Nanobody substitutions against a Cthe-2314-like HEPN domain protein

The target is the Cthe-2314-like HEPN domain-containing protein from Nitrosomonas oligotropha.

Target sequence: MNSEIITIIREIEHLQERLNANHQIIFSKIHNIQSSDRRLTVFTQLFGILDRAKMGFEYSHFSLNSEEIKASMFSGLTNDEFIQRVNSFIHFIAIEMNHAYFSVIEAFLRQILRVSAKNSPQNFWELKESILKTLNLQQWAEFLRFYSYIRNTQHNNGLFFPSDQKDVEVSYKGKIFPFICAQKIEFLNPDLRLILVSDGNSFVYDVCTSEKIIALPYIPDPSHFEYTPISEV

Starting nanobody, numbered sequentially along the chain: QVQLVESGGGLVQAGGTLKLSCAASGSGYFFLKMAWYRQAPGKQRELVASISLLDSTDYADSVKGRFTISKDNAENTLYLRMNSLKPEDTAVYYCKARTWGRGRYVDYWGQGTQVTVSS

This is the structural model for those sequences.
Amino acid sequence: MNSEIITIIREIEHLQERLNANHQIIFSKIHNIQSSDRRLTVFTQLFGILDRAKMGFEYSHFSLNSEEIKASMFSGLTNDEFIQRVNSFIHFIAIEMNHAYFSVIEAFLRQILRVSAKNSPQNFWELKESILKTLNLQQWAEFLRFYSYIRNTQHNNGLFFPSDQKDVEVSYKGKIFPFICAQKIEFLNPDLRLILVSDGNSFVYDVCTSEKIIALPYIPDPSHFEYTPISEV
Amino acid sequence: QVQLVESGGGLVQAGGTLKLSCAASGSGYFFLKMAWYRQAPGKQRELVASISLLDSTDYADSVKGRFTISKDNAENTLYLRMNSLKPEDTAVYYCKARTWGRGRYVDYWGQGTQVTVSS
Repeated sequence: MNSEIITIIREIEHLQERLNANHQIIFSKIHNIQSSDRRLTVFTQLFGILDRAKMGFEYSHFSLNSEEIKASMFSGLTNDEFIQRVNSFIHFIAIEMNHAYFSVIEAFLRQILRVSAKNSPQNFWELKESILKTLNLQQWAEFLRFYSYIRNTQHNNGLFFPSDQKDVEVSYKGKIFPFICAQKIEFLNPDLRLILVSDGNSFVYDVCTSEKIIALPYIPDPSHFEYTPISEV
Repeated sequence: QVQLVESGGGLVQAGGTLKLSCAASGSGYFFLKMAWYRQAPGKQRELVASISLLDSTDYADSVKGRFTISKDNAENTLYLRMNSLKPEDTAVYYCKARTWGRGRYVDYWGQGTQVTVSS
């Protein structure tokens, strides 16, 4: 238990380093870019989401290593019940991290299309197809298709409810993932959610540095930032 | 529910090269951590190298610069390329994988493959 939580924390820290590096690269690539530009603020927001998720994983690690906490806060639980509660919390943090992370990415994509194509679809399937076509990013088609099926479960407590009521197999990273009607998606575990975050970071970077987007003078951020920039943390 | 099968061991002369493989089968899709351990006769099992979910690697000091850990996520296969082998590298090499299963992380071990380095 302890070594896996430490590994998760380290993976998140590496992802935060990549977000910061991408922010710095974009800052250097675009002459006189303002700190308020959406191509920069997207990385600041994503970093903050990972920071909050990391705090949850750090608490979980601390709880497992403190007999004082176990005795005071979890008295009356067997060791197995205590461990199950901590594992349930790890799973919850991973789910909420993904929800928050990809909510930012979707809003970012809508802003990108609003300024680059004057068309911002509400339907996610249309949104992803428009991004791929407008920015010539077809290498991300497999990732966005896979995410779209995961997104389907978002409001159904992890259950897959396709409109055609058919099971589907979806390819991602050389693997085949089964989505079975009216069933929870068993492979949606903390590890897969970290992989999705990693690809989400690389995808956002490729959107920002795509030929059409990197050439724009300024992209406003309609979300009204109040946070300290990542470079000062 | 995950089975790990090592291969690629054998007898090699000092200074030689071997490549170990560990094929994972069963219900695992991705692994939070995969690792190679070794156990020489009369000694405790020791970590040789590990690779994380997002490809961070760690090596024992005794093998740094000589051994390279890698993985193929599509094939669920872990590799250890061993260069400049020494008689001290003689051991049974074990594959270990950690993955999420039924609400917790579970560790799986292979049965091991023998590596013998002759002087």

Nothing here is measured in the lab: all structures and binding effects are computational predictions.

1. Predicted affinity for the Y105D variant drops sharply against the reference, meaning the best design so far, here the starting nanobody. Tyr105 in CDR3 lies against the target's Glu4, Ile8 and Asp191 and hydrogen-bonds to Asp191. With aspartate, no reliable binding mode emerges, plausibly because a short, negative side chain replaces the ring between acidic residues.

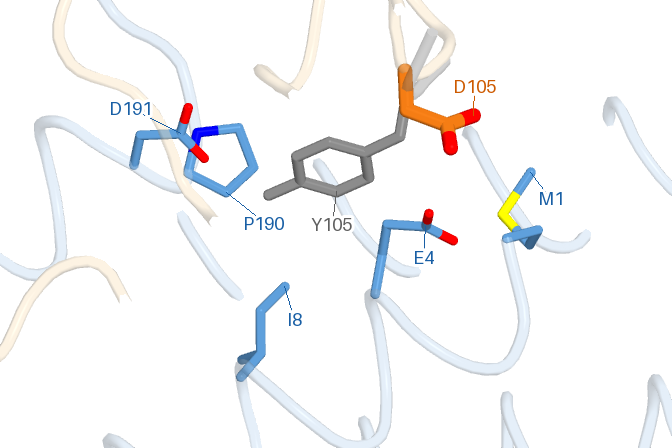
Y105D near target Glu4, Ile8 and Asp191, with the old side chain gray, the new one orange and target residues blue. These views use one predicted model apiece and draw its polar contacts as dashes; some don't hold up in repeat predictions, and the text doesn't count them.

2. The predicted outcome of R102S is a gain in binding. Neither arginine nor serine at this CDR3 position keeps a stable hold on the target. Nearby Trp100 does pick up contact with the target's His91, so the benefit may be indirect, through how the loop settles. R102S joins the reference.

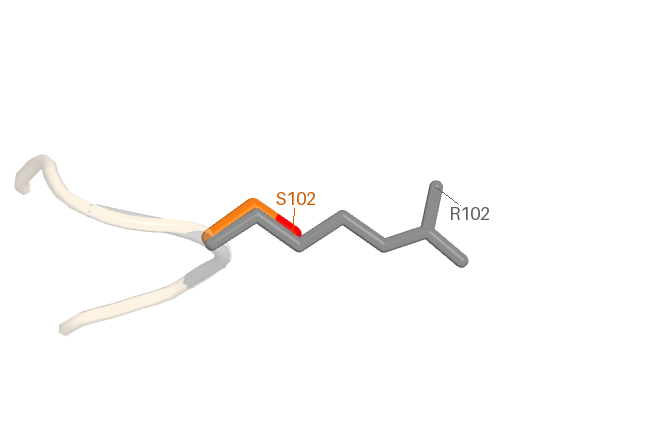
R102S, with no target residue close enough to draw.

3. Once F31Y/Y105H is in the sequence, affinity is expected to be lower. Phe31 in CDR1 only grazes the target's Asp191, and Tyr31 makes no lasting contact. His105 keeps the Asp191 hydrogen bond and the Glu4 contact but misses Ile8. The binder's Leu32 also loses its backbone hydrogen bond to Asp191, and Trp100 leaves the target's Asn87 and Ile90. Reduced nonpolar packing could explain the loss, though either substitution may be responsible.

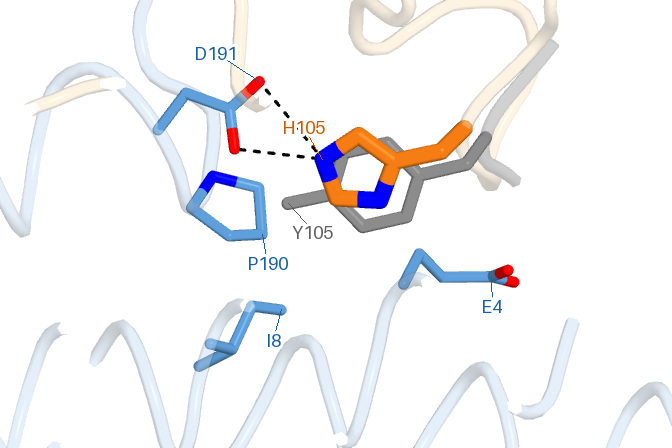
Y105H with target Glu4, Ile8, Pro190 and Asp191.

4. The L54F/R104W/Y105R variant is modelled to engage the target far less strongly than the reference, and has no dependable pose. Leu54 in CDR2 normally rests against the target's Glu11, Leu15, Ile195 and Ser198, while Arg104 in CDR3 just brushes its Asn87. Arginine at 105 might seem to suit the nearby acids, but it gives up the aromatic ring that covers the target's Ile8. The three effects cannot be separated.

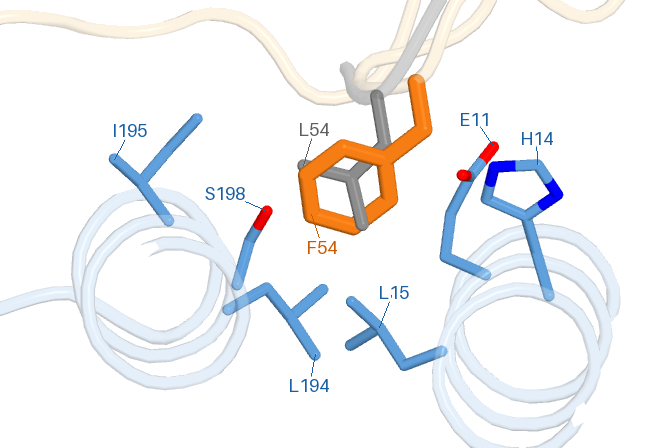
L54F among target Glu11, His14, Leu15, Leu194, Ile195 and Ser198.

5. Here's the takeaway for G28V: predicted binding holds about steady. This CDR1 position has no persistent target contact as glycine or valine, so the added side chain apparently has nothing to grip. The reference keeps Gly28.

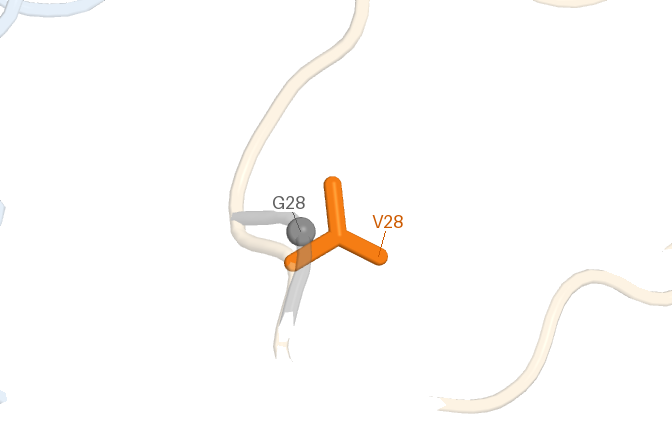
G28V, with no target residue within drawing range.

6. In terms of predicted binding, Y29D/R104L is a big step backward from the reference. Tyr29 in CDR1 sits on the target's Lys175, Phe177 and Phe187, with a backbone hydrogen bond to Lys175. Asp29 merely skims Lys175 and Asn189, and Leu104 stays as peripheral as the arginine. The binder's Gly103 gains a backbone hydrogen bond to the target's Asn87, while Trp100 loses His91. Losing the aromatic packing at 29 is the likeliest cause, and a negative charge near the lysine does not appear to compensate.

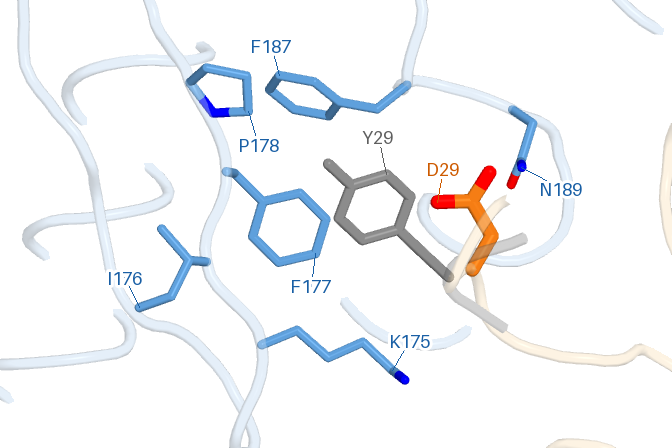
Y29D beside target Lys175, Phe177, Phe187 and Asn189.

7. Predicted affinity for the Y29S/F30L/L53H variant falls steeply, with no trustworthy pose. Besides removing the Tyr29 ring, it shrinks Phe30, which contacts the target's Lys173, Lys175, Phe177, Leu192 and Ile195. It also puts a polar ring in CDR2 where Leu53 meets the target's Asp191, Leu194 and Ile195. Together these changes probably strip away too much hydrophobic contact.

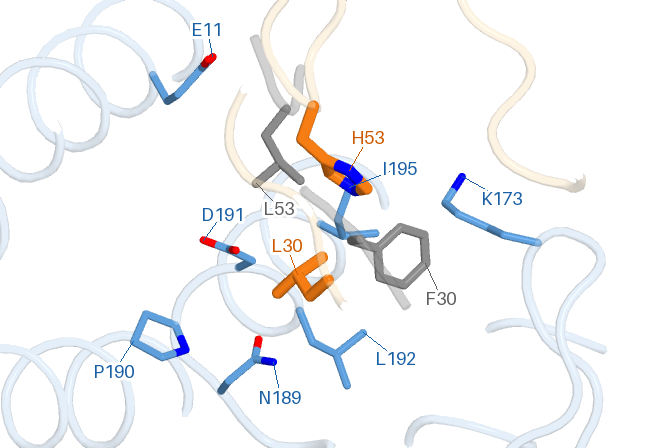
F30L and L53H laid onto the reference pose, near target Glu11, Lys173, Asp191, Leu192 and Ile195.

8. The computed outcome of S52T/S56R, both in CDR2, is stronger binding. Thr52 keeps the serine's hydrogen bond to the target's Glu11 and adds packing against it. Arg56 trades a hydrogen bond to the target's His14 for a salt bridge with Glu11, and lies along Arg10 and His14. The binder's Leu54 now touches His14 too. A methyl group and a long, positive side chain both seem suited to this helix face, and the pair is carried forward.

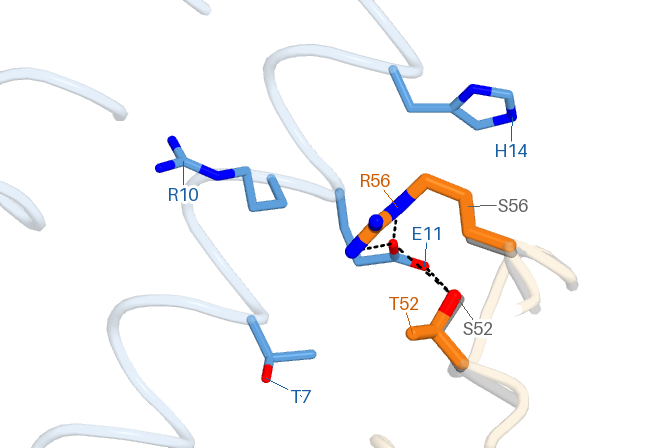
S52T and S56R facing target Thr7, Arg10, Glu11 and His14.

9. With Y29P/Y105W in the sequence, affinity is predicted to be lower. Pro29 loses the tyrosine's packing and its backbone hydrogen bond to the target's Lys175. Trp105 looks a reasonable fit, keeping the target's Glu4, Ile8 and the Asp191 hydrogen bond while reaching Ile90. Elsewhere, the binder's backbone bond to Asp191 passes from Leu32 to Trp100, and Arg98 loses its salt bridge with Glu4. The contacts point toward proline as the problem, but tryptophan is not tested alone.

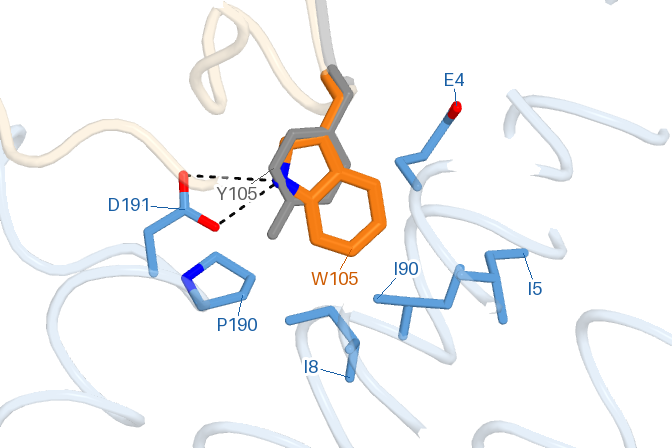
Y105W with target Glu4, Ile8, Ile90 and Asp191.

10. The R56F/W100E/Y105E variant is predicted to hold the target far more weakly than the reference, with no convincing pose. Phenylalanine cannot form Arg56's salt bridge, and glutamate at 100 removes the large ring spanning the target's Asn87, Ile90, His91, Asn189 and Pro190. Both new glutamates would also sit near the target's Asp191, so repulsion probably compounds the lost packing.

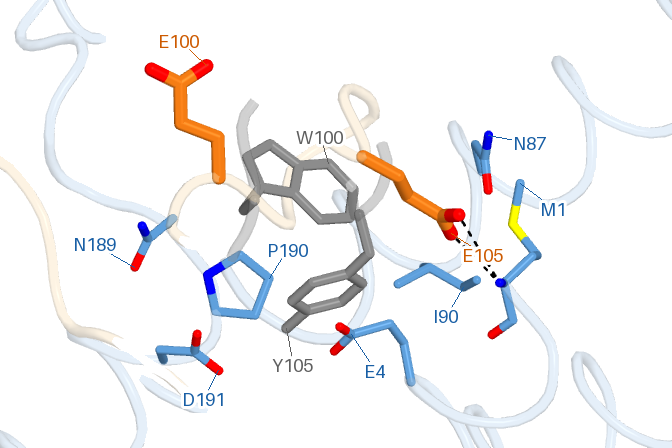
W100E and Y105E near target Glu4, Asn87, Ile90, Pro190 and Asp191.

11. The takeaway for W100M/G103Y, both in CDR3, is that predicted binding deteriorates. Met100 still reaches the target's His91, Asn189 and Pro190, but not Asn87 or Ile90. Tyr103 hydrogen-bonds to Asn87, though only through its backbone. The binder's Leu32 also loses its hydrogen bond to Asp191, and Leu54 slips off His14. Methionine may simply be too narrow to replace tryptophan, although the tyrosine could share the blame.

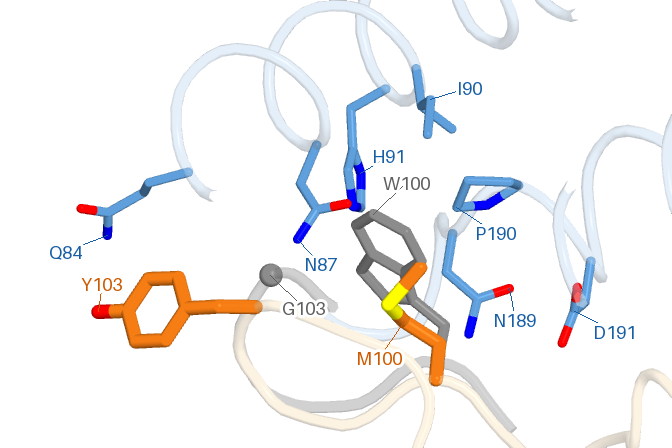
W100M and G103Y with target Asn87, Ile90, His91, Asn189 and Pro190.

12. For modelled binding, L54F/R104Y/Y105F is a large step down from the reference. Phe54 actually extends the leucine's contacts to the target's Leu194, Ile195 and Ser198, and Tyr104 stays marginal. Phe105, lacking the hydroxyl, leaves the target's Glu4, Ile8 and Asp191 and touches Met1 instead. The binder's Thr99 gains hydrogen bonds to Asn189 and Asp191, but Tyr29 lets go of Lys175. The interface seems to shift, whether from the missing hydrogen bond at 105 or the extra bulk at 54.

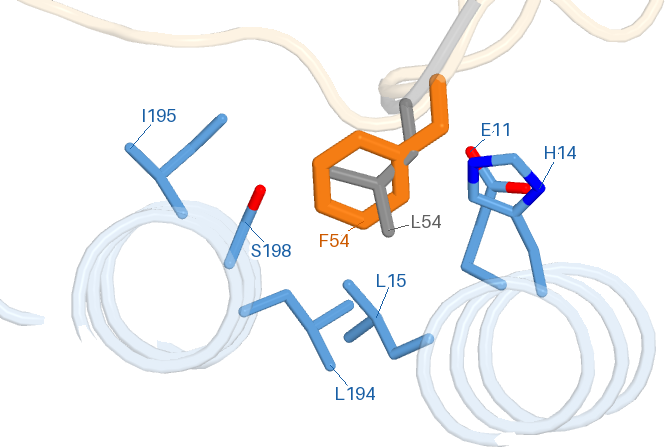
L54F surrounded by target Glu11, His14, Leu15, Leu194, Ile195 and Ser198.

13. Predicted affinity for the Y29S/F30L/L53R variant goes down heavily, and no credible pose forms. Arginine at 53 could in principle pair with the target's Asp191, but it would also bring charge against Leu194 and Ile195. This variant shares Y29S/F30L with variant 7, so losing the CDR1 rings may be enough to explain both results.

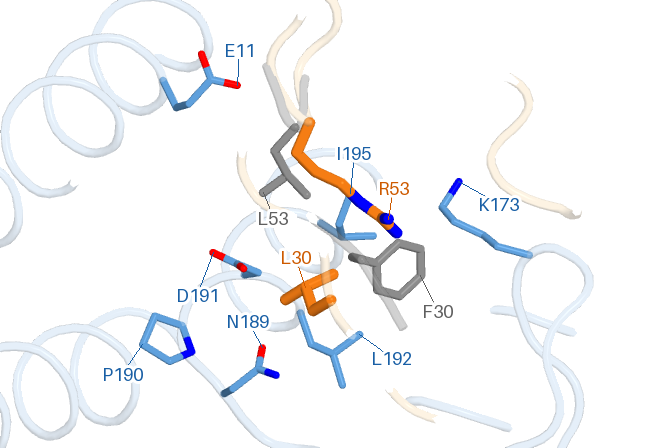
F30L and L53R overlaid on the reference pose, near target Glu11, Lys173, Asp191, Leu192 and Ile195.

14. The expected outcome of G28V, now on the reference carrying S52T/S56R, is no real change in binding. Valine again finds no lasting partner on the target. The binder's Leu54 loses contact with the target's His14, at little apparent cost. Gly28 stays.

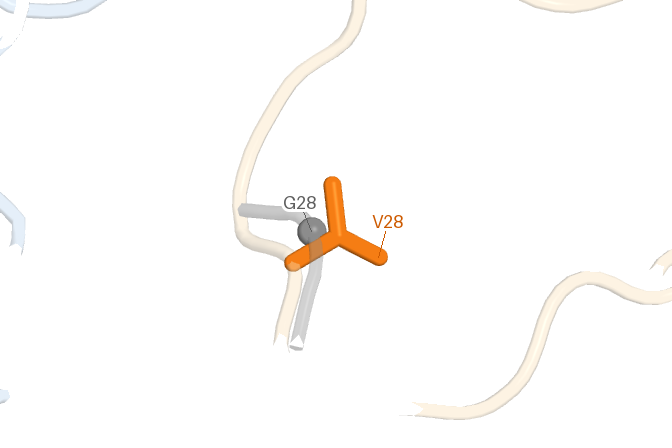
G28V, again with no target residue near enough to show.

15. Once R98S/T99G/G101S is in CDR3, computed affinity is higher. Ser98 gives up the arginine's hydrogen bond to the target's Ser3 and its salt bridge with Glu4. Position 99 still only grazes the target's Asp191, and 101 stays out of contact. Trp100 takes over from Leu32 in making a backbone hydrogen bond to Asp191, while the binder's Asp107 ends up near the like-charged Glu4. These contacts do not explain the gain well; smaller residues at 98 and 99 may let the loop sit more comfortably. All three enter the reference.

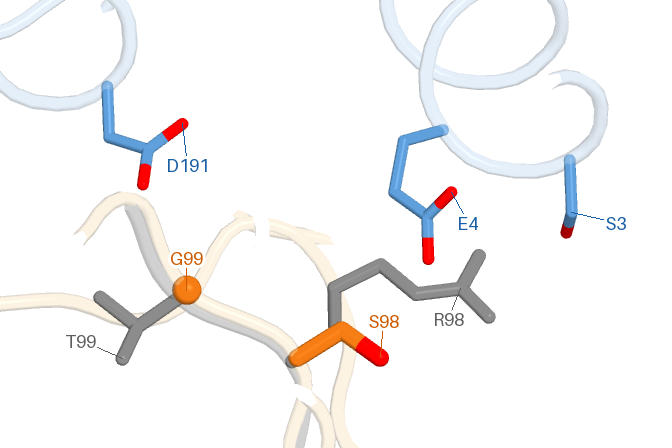
R98S and T99G near target Ser3, Glu4 and Asp191.

16. The T52Y/Y105L variant is modelled to bind less strongly than the reference. Tyr52 keeps contact with the target's Thr7 but loses the packing and hydrogen bond with Glu11, and neighbouring Leu53 loses its backbone bond to Glu11. Leu105 retains only the target's Glu4, dropping Ile8 and Asp191. Trp100 picks up packing on those two while leaving Asn87, which apparently cannot offset the lost hydrogen bonds.

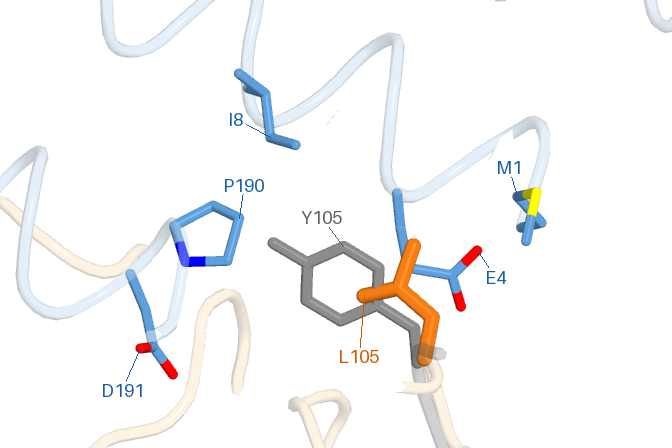
Y105L with target Glu4, Ile8, Pro190 and Asp191.

The best design overall is variant 15, carrying S52T/S56R/R98S/T99G/G101S/R102S. It is predicted to bind far better than the starting nanobody, with a confidently modelled interface.

Final sequence: QVQLVESGGGLVQAGGTLKLSCAASGSGYFFLKMAWYRQAPGKQRELVASITLLDRTDYADSVKGRFTISKDNAENTLYLRMNSLKPEDTAVYYCKASGWSSGRYVDYWGQGTQVTVSS

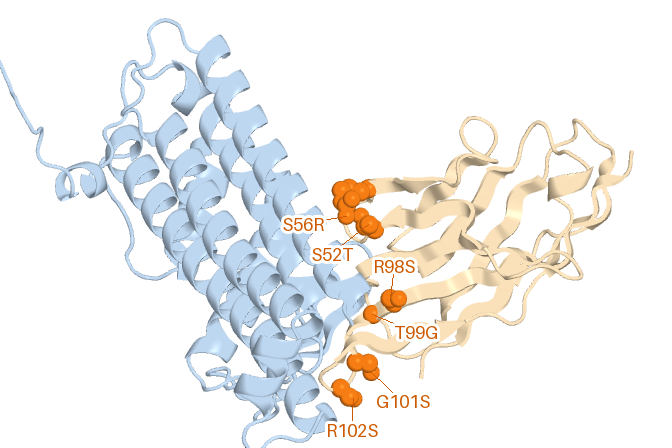
The final complex, with the target pale blue, the binder pale orange and side chains that differ from the start as orange spheres.

For this target, the predictions favor aromatic CDR1 residues, Tyr29 and Phe30, over the target's Lys175, Phe177 and neighbouring nonpolar side chains. In CDR2 they favor a small hydroxyl residue at 52 and arginine at 56, both engaging the target's Glu11, with leucines at 53 and 54 against its helices. In CDR3 they favor Trp100 across the target's Asn87, Ile90, His91 and Pro190, and Tyr105, which both covers Ile8 and hydrogen-bonds to Asp191. Small residues at 98, 99, 101 and 102 are favored too, probably for indirect reasons, while glycine and valine do about equally well at 28.

The predictions argue against acidic side chains near the target's Glu4 and Asp191, against removing the rings at 29, 30 or 100, and against giving up the hydrogen bonds at 52 and 105. Most of this comes from combined substitutions, so the clearest single-position lesson is to keep tyrosine rather than aspartate at 105.